# Mutating an antibody Fv against an IstB-like protein

The target is an IstB-like ATP-binding protein domain-containing protein from Anaerotruncus.

Target sequence: MKGQLTFIQGKSGSGKTRLIASSYKKSDTLFLTSESVIDYLLGRKSCERLNAKNVVIEDIDFLKGRTATQKMLCGFIDKLLLDSHNVIISGINLSRRVPILFSMCESRAVCVLNLPRN

Starting Fv: VH: EVQLVESGGDLVKPGGSLKLSCAASGFTFSTYWMSWVRQTPDKRLEWVATINSIGSRIYYPDTVKGRFTISRDNAKNTLYLQMSSLKSEDTAMYYCTRPGIDFDYDDYEKDYWGQGTSVTVSS VL: NIMMTQSPSSLAVSAGEKVTMNCKSSQSLRNEFLGDDFLAWYQQKPGQSPKLLIYWSSTRYSGVPDRFTGSGSGTDFTLTISSVQTEDLAVYYCHQYYFYESFTFGGGTKLEIK

The two are predicted to dock like this:
């Protein structure tokens, strides 16, 4: 059974991090930083046999302008979903900031949450 | 247009030190990763150093690690290479480069090379 | 550290002939998530700095003539010039950029025109 992909969008201070922390247990969730996600994309770390139900990648806006990296991330997400991991991606405005990732992966998303501004 | 102009190459004795400079113009220097690449007399190309746009990530091959220091001054649009403990095998033409791809801009584009500055290490 | 090996070190051909040169890396340059190879080919004419010909192993850079073809994947790559012109006299280098932060070049293949 494939894992599920969720996108969470909202500006800074909209509660993205709090929502993620309240929705996913730390005991079964792998939180990836910008540096650690790049290490997986470039093959410096293996994602085989990860012991986590959920994989969270927060604040991916840093990928703006990184076309090859966005394509790599899409392939990485596909592998995680096929290995039955749920994947949670957060950012400010995914279609504008990371259009390659968003356009390649949006049809796979089970949920796209847009957090309110004010 | 992009221009990279190296300077500071010289004849030095083994064990000596030398600082190379690269004046950059025609692009927003502070947003690009920069590298030094050298070409030895037998025409082999060897990467020497890489620095990211803000200077927070710096990389060297083992052949120069501990002896060479790459740095940048974004206010002056200038890239530097401080070389110390120079050896005869460091004799080369040193090119300042703007790689066509890096972590910040990985839509492959034309890389740029300066004309080079010559370093000779000889007793 | 990814080592790049080129062969032959030199060759001489007549104008109009087909030329093939090879490049081998000590590790795969293919990224499984991207599906492309982090390999470029450079041309250095006498007295000039190197110029980009091919990137992602087979994509010609803008303005590069159709006679230049890059092929191969993983650890084995080939540059082919289908009909050599006199202006193609140069040293050709393969070059890996897999990590974006370090670059390794092959030793070069010198092409001479008889």
């Amino acid at each position: 059974m494939k894992g599920q992909l969720t996108f969470i969008q909202g500006k800074s201070g909209s509660g993205k991090t709090r929502l993620i922390a309240s929705s996913y247990k730390k005991s079964d969730t792998l939180f990836l930083t910008s540096e650690s996600v790049i290490d997986y994309l470039l093959g410096r770390k293996s994602c085989e046999r990860l012991n986590a139900k959920n994989v969270v990648i927060e604040d991916i806006d840093f990928l703006k302008g990184r076309t090859a990296t966005q394509k790599m991330l899409c392939g990485f997400i596909d592998k995680l979903l096929l290995d039955s991991h749920n994947v949670i991606i957060s950012g400010i405005n995914l279609s504008r900031r990371v259009p390659i990732l968003f356009s390649m992966c949006e049809s796979r998303a089970v949920c796209v949450l847009n957090l309110p501004r004010n | 247009e992009v221009q990279l102009v190296e300077s500071g190459g010289d004849l030095v004795k083994p064990g000596g030190s030398l600082k190379l400079s690269c004046a950059a113009s025609g692009f927003t220097f502070s947003t690009y990763w920069m590298s030094w690449v050298r070409q030895t007399p037998d025409k082999r190309l060897e990467w020497v150093a890489t620095i990211n746009s803000i200077g927070s990530r710096i990389y060297y091959p083992d052949t120069v690690k501990g002896r060479f220091t790459i740095s940048r001054d974004n206010a002056k649009n200038t890239l530097y290479l401080q070389m110390s403990s120079l050896k005869s095998e460091d004799t080369a033409m040193y090119y300042c480069t703007r790689p066509g791809i890096d972590f910040d801009y990985d839509d492959y584009e034309k890389d740029y090379w300066g004309q080079g500055t010559s370093v000779t290490v000889s007793s | 550290n990814i080592m790049m090996t080129q062969s032959p070190s030199s060759l001489a051909v007549s104008a109009g002939e087909k030329v093939t040169m090879n490049c081998k890396s000590s590790q795969s340059l293919r990224n499984e998530f991207l599906g492309d190879d982090f390999l470029a080919w450079y041309q250095q004419k006498p007295g000039q700095s190197p110029k980009l010909l091919i990137y992602w192993s087979s994509t010609r850079y803008s303005g590069v003539p159709d006679r230049f073809t890059g092929s191969g994947s993983g650890t084995d790559f080939t540059l082919t010039i289908s009909s050599v012109q006199t202006e193609d006299l140069a040293v050709y280098y393969c070059h890996q950029y897999y990590f974006y932060e370090s670059f390794t070049f092959g030793g070069g293949t010198k092409l001479e025109i008889k």

All structures and binding effects here are model predictions, untested by experiment.

## 1. VH S53D, VL L34F

With each chain numbered sequentially, VH S53 has no steady contact, while VL L34 rests on target A68, K71 and M72. Is this mutant predicted to bind more strongly, more weakly or the same?

Much more weakly, with no reliable pose. Phenylalanine may crowd the target helix, though either mutation could be responsible.

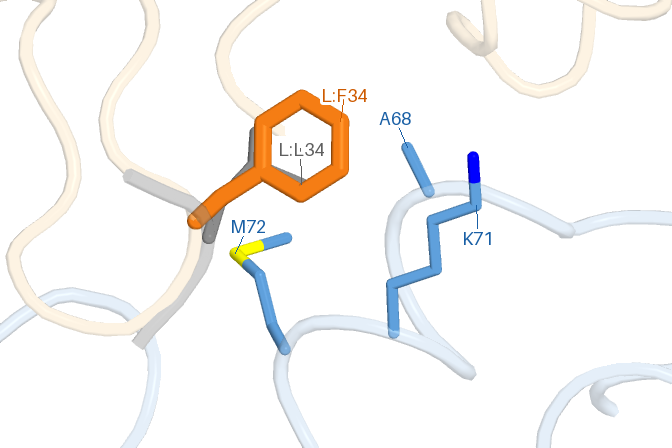
VL L34F near target A68, K71 and M72, with the old side chain gray, the new orange and target residues blue. These views use one predicted model apiece and draw its polar contacts as dashes; the description keeps to bonds found in a majority of the models.

## 2. VH F103W, VL F99Y

VH F103 grazes target R66, and VL F99 lies against R44. Can this mutant out-bind the running best?

Yes, by prediction, and both mutations carry forward. VH W103 meets target A68, and VL Y99 touches L42 as well as R44. VH D102 gains a salt bridge to target R66, and VH D104 contacts T67. The larger aromatics may fill the interface better, though their contributions cannot be separated.

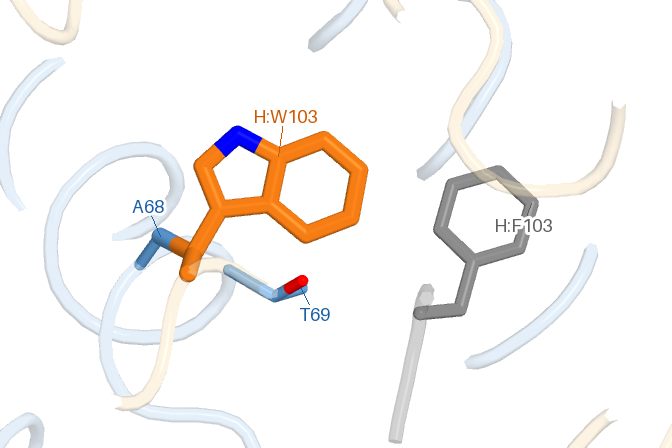
VH F103W near target A68 and T69, with the old binder overlaid on the new pose.

## 3. VL R30L, F33Y, Y98R

VL R30 has no steady contact. VL F33 sits against target L41, M72, G75, F76 and K79, and VL Y98 covers L42 and hydrogen-bonds to its backbone. How do these mutations rate for binding?

Harmful, the model suggests. VL L30 stays free and VL Y33 keeps the same neighbors, but VL R98 only brushes target L42. VL F38 picks up L42, while VH D104 loses T67. The lost tyrosine contacts are a plausible cause.

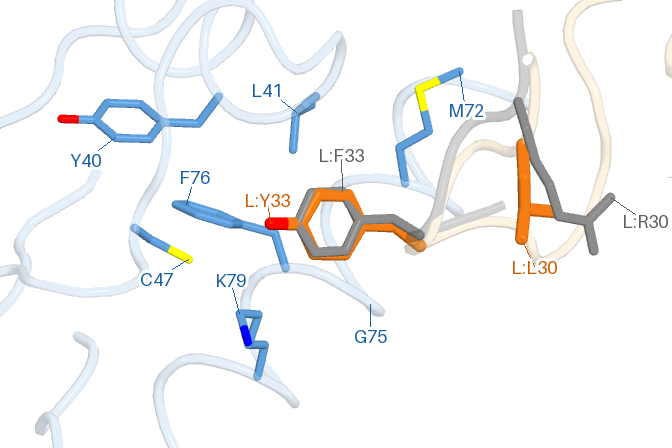
VL F33Y and R30L, with target L41, M72, F76 and K79.

## 4. VH R57N, VL F33R, VL Y99G

VH R57 salt-bridges target E35 near the like-charged R44. VL F33 occupies the patch around target M72, and VL Y99 covers L42 and R44. Is predicted binding stronger, weaker or unchanged?

Far weaker, and no dependable pose emerges. Removing a salt bridge and two rings together probably sacrifices too much.

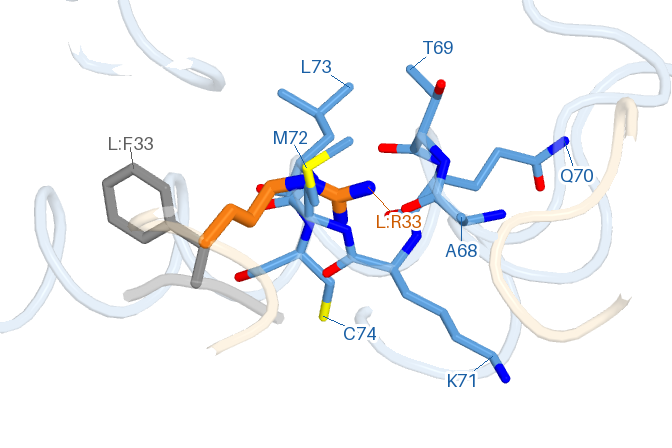
VL F33R overlaid on the earlier pose, near target K71 and M72.

## 5. VH D104F, VL Y98R

VH D104 touches target R66 and hydrogen-bonds to T67, while VL Y98 holds L42. Can this pair beat the running best?

No, predicted binding falls far short, without a settled pose. Each mutation removes a hydrogen-bonding side chain, possibly loosening two sites at once.

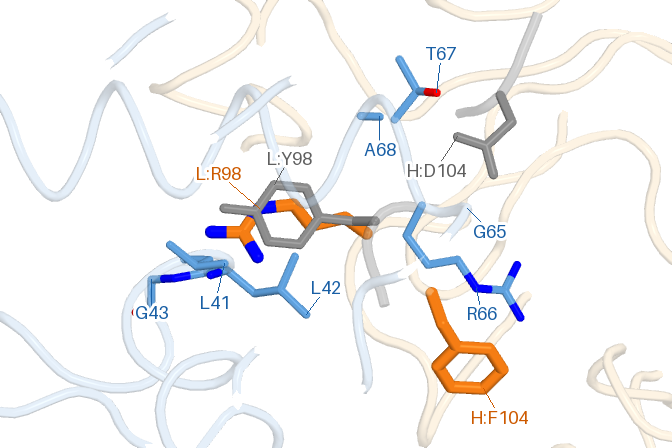
VH D104F and VL Y98R overlaid on the earlier pose, near target L42, R66 and T67.

## 6. VH D104Q, VL F33W, VL L34F

VH D104 contacts target R66 and T67, while VL F33 and L34 both touch M72. How does this mutant rate?

Very harmful to predicted binding, leaving the pose uncertain. Enlarging two adjacent side chains may overfill the space along the target helix.

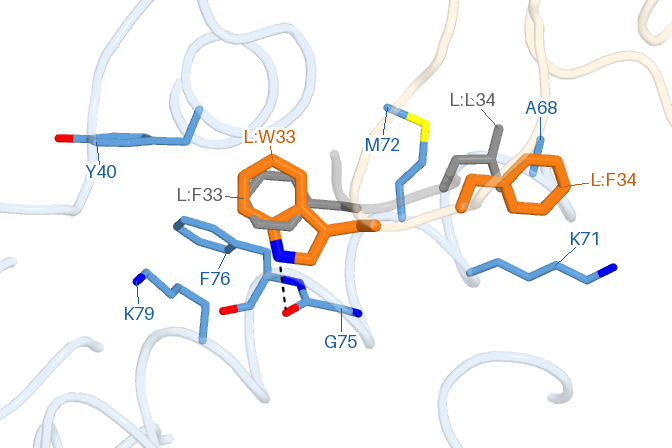
VL F33W and L34F beside target K71, M72 and F76.

## 7. VH S56Q, VL E101N

VH S56 has no lasting contact, and VL E101 salt-bridges target R44. Should we expect stronger, weaker or unchanged binding?

Much weaker, with no trustworthy pose. Neutral asparagine cannot form that salt bridge, a likely cost, although VH S56Q may contribute.

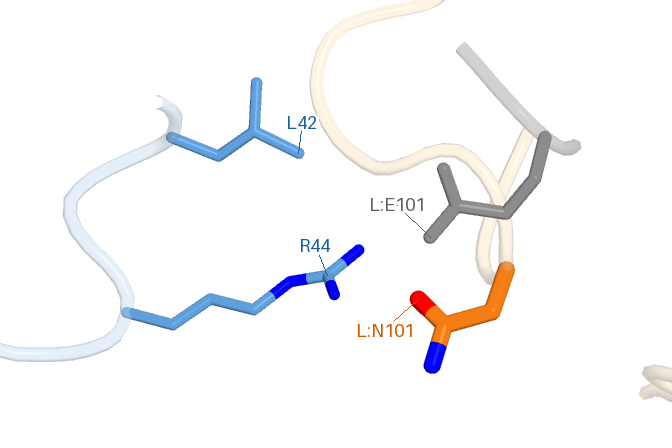
VL E101N overlaid on the earlier pose, near target L42 and R44.

## 8. VL E32Y, F38V, Y99R

VL E32 salt-bridges target K79, VL F38 touches M72, and VL Y99 covers L42 and R44. Can the mutant outdo the running best?

No, it is predicted to bind far worse and cannot be placed confidently. It removes a charge pair, shrinks a hydrophobic contact and may set arginine against target R44, so several causes are possible.

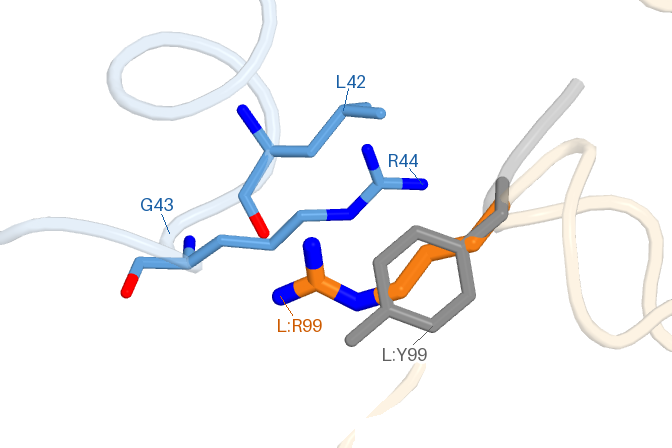
VL Y99R overlaid on the earlier pose, near target L42 and R44.

## 9. VL Y100H

VL Y100 leans on target I38. How does histidine rate here?

Very harmful to modelled binding, with no reliable pose. This lone mutation shows that the position matters: a smaller, more polar ring probably covers the isoleucine poorly.

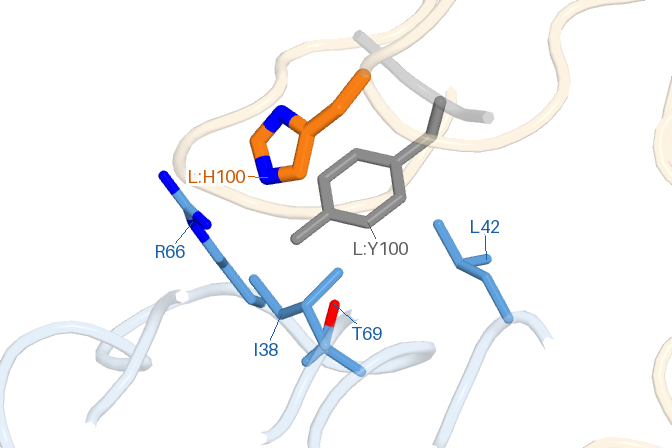
VL Y100H with target I38, L42, R66 and T69.

## 10. VL L34F, Y99N, E101D

VL L34 touches target K71 and M72, VL Y99 covers L42 and R44, and VL E101 pairs with R44. Is the prediction stronger binding, weaker binding or no change?

Much weaker, with the pose unresolved. Aspartate keeps the charge, so added bulk at VL 34 or the missing ring at VL 99 seems likelier to blame.

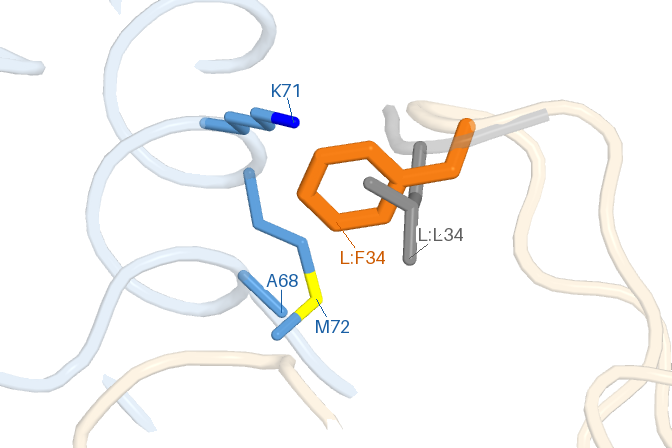
VL L34F overlaid on the earlier pose, near target A68, K71 and M72.

## 11. VL F33L, Y98D

VL F33 fills the patch around target M72 and F76, and VL Y98 holds L42. Can these smaller residues out-bind the running best?

No, predicted binding drops sharply, and no convincing pose remains. Leucine may underfill the patch, while aspartate is a poor partner for a hydrophobic side chain.

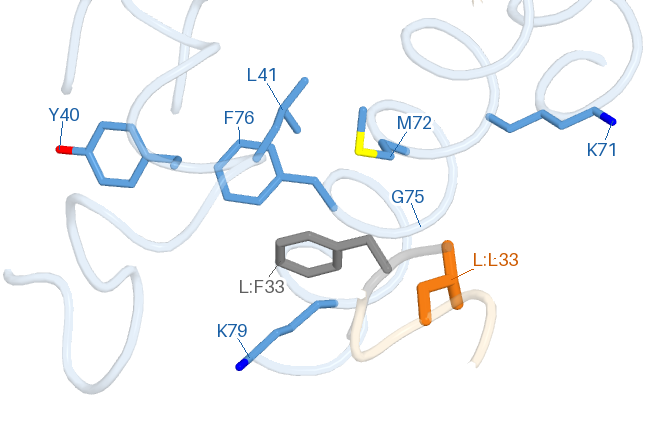
VL F33L overlaid on the earlier pose, near target L41, M72 and F76.

## 12. VH D104F

VH D104 touches target R66 and hydrogen-bonds to T67. How does phenylalanine rate on its own?

Most likely neutral for predicted binding, and it is not kept. VH F104 meets target I38 and R66, and VH W103 gains I38 and L42, but VH D102 loses its salt bridge. Hydrophobic gains seem to offset polar losses. This suggests that mutant 5's decline involved VL Y98R.

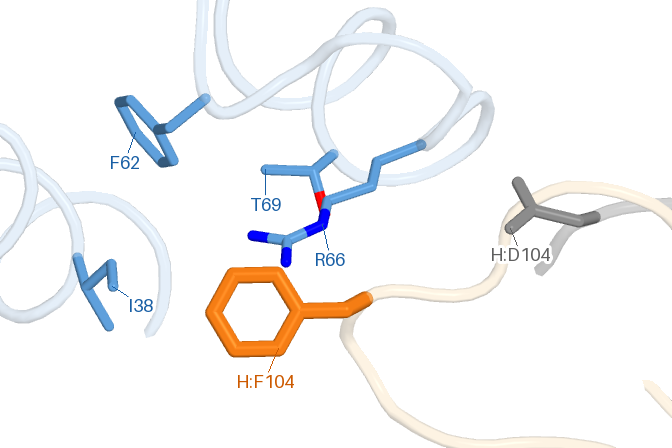
VH D104F near target I38, F62 and R66, with the old binder overlaid on the new pose.

## 13. VH D104F, VL F33Y, VL D36E

VH D104 contacts target R66 and T67, VL F33 occupies the M72 patch, and VL D36 has no steady partner. Is computed binding stronger, weaker or the same?

Stronger, and all three mutations carry forward. VH F104 lies against target R66, with a hydrogen bond between their backbones. VH W103 gains target I38, L42 and a backbone hydrogen bond to T69, while VH D102 loses its salt bridge. VL Y33 keeps its neighbors and VL E36 stays free. Since VH D104F alone tied, one or both VL mutations probably help, though their contacts do not show how.

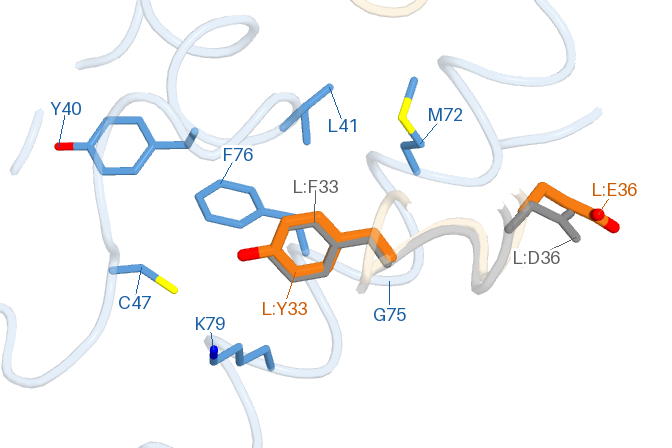
VL F33Y and D36E, with target L41, M72, F76 and K79.

## 14. VL E32G, Y99E

VL E32 pairs with target K79, and VL Y99 covers L42 and R44. Can this mutant surpass the running best?

No, it is predicted to fall far behind, with no secure pose. Glutamate might attract target R44, but apparently cannot make up for losing both a ring and a salt bridge.

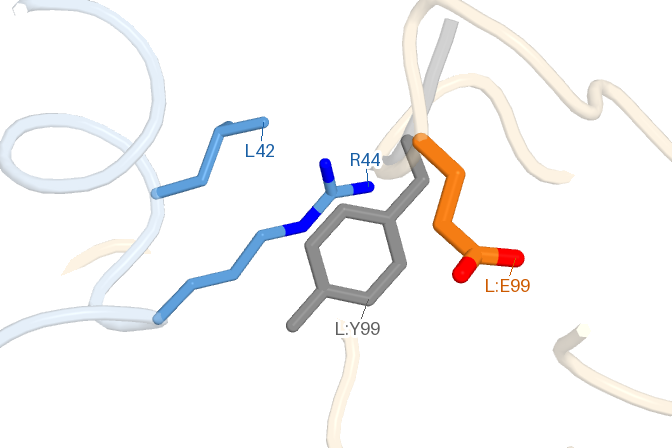
VL Y99E beside target L42 and R44.

## 15. VH D106E

VH D106 rests on target T67 and A68. How does a longer acid rate?

About neutral for predicted binding, and it is not adopted. VH E106 just grazes target G65, and VH W103 loses I38, L42 and T69. The tie suggests these contacts are dispensable.

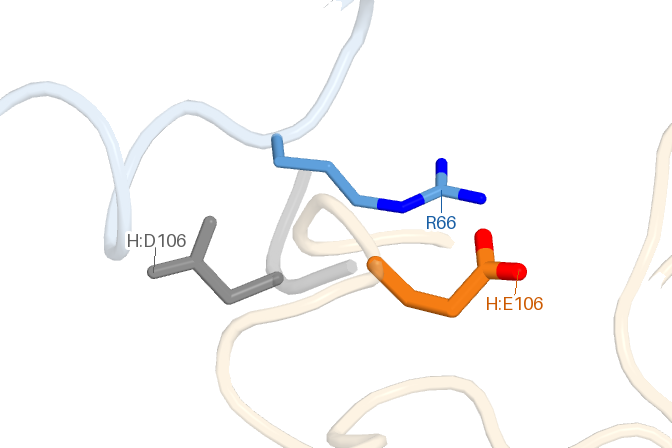
VH D106E near target R66, with the old binder overlaid on the new pose.

## 16. VL E101D

VL E101 salt-bridges target R44. Is a shorter acid predicted to strengthen binding, weaken it or change nothing?

Strengthen it, giving a new running best. VL D101 keeps the bridge, and VL Y100 gains a hydrogen bond to target D39, although VH W103 loses its bond to T69. The shorter side chain may seat the loop better.

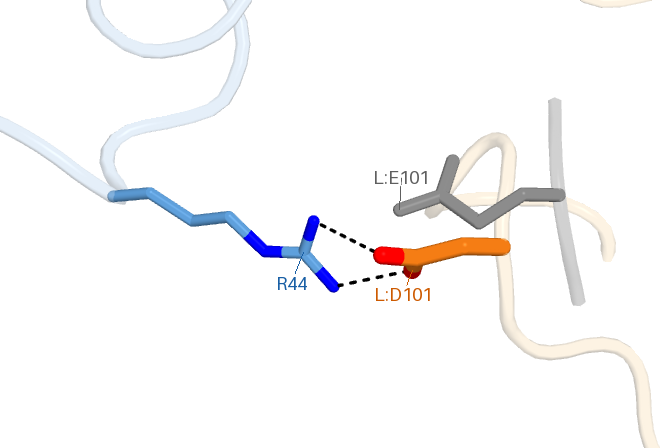
VL E101D beside target R44.

## 17. VH I101P

VH I101 makes no steady target contact. Can proline here out-bind the running best?

No, predicted binding is weaker. Proline makes no lasting contact either, so contacts do not explain the loss; it may constrain CDR-H3 unfavorably.

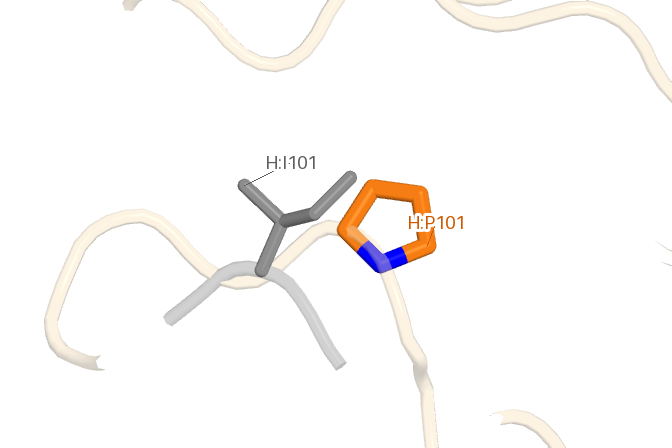
VH I101P, with no target residue close enough to draw.

## What does this target want from a binder?

The best design is mutant 16, carrying VH F103W and D104F with VL F33Y, D36E, F99Y and E101D. It has a confidently modelled interface and is predicted to bind far better than the start.

Final Fv: VH: EVQLVESGGDLVKPGGSLKLSCAASGFTFSTYWMSWVRQTPDKRLEWVATINSIGSRIYYPDTVKGRFTISRDNAKNTLYLQMSSLKSEDTAMYYCTRPGIDWFYDDYEKDYWGQGTSVTVSS VL: NIMMTQSPSSLAVSAGEKVTMNCKSSQSLRNEYLGEDFLAWYQQKPGQSPKLLIYWSSTRYSGVPDRFTGSGSGTDFTLTISSVQTEDLAVYYCHQYYYYDSFTFGGGTKLEIK

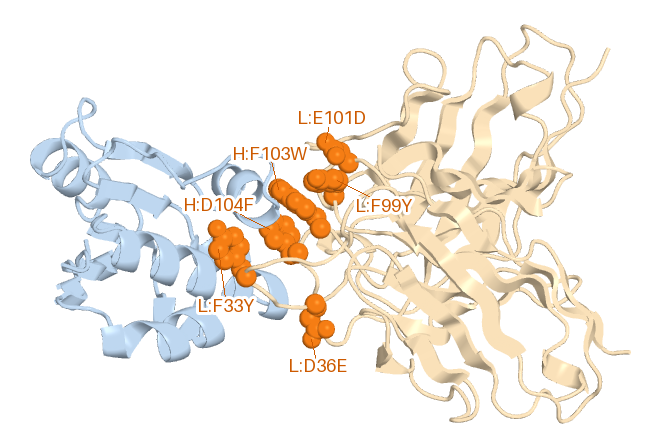
The final complex, with the target pale blue, the binder pale orange and mutated side chains as orange spheres.

The predictions favor aromatic cover for the target's hydrophobic surfaces. VL Y33 sits on target L41, M72 and F76, beside the aliphatic VL L34. VL Y98, Y99 and Y100 gather around target L42, with VL Y100 also reaching I38 and D39. VH F104 meets target F62, L63, R66 and T69, although aspartate did about as well in a direct comparison.

They also favor complementary charges: VL D101 with target R44, where aspartate beats glutamate, VL E32 with K79, VH D102 with R66, and VH R57 with E35.

The clearest mutations to avoid are VL Y100H and VH I101P, each predicted to weaken binding alone. Enlarging VL L34, removing the rings at VL 33, 98 or 99, and neutralizing VL 32 or 101 also look unfavorable, but those were tried only in combinations.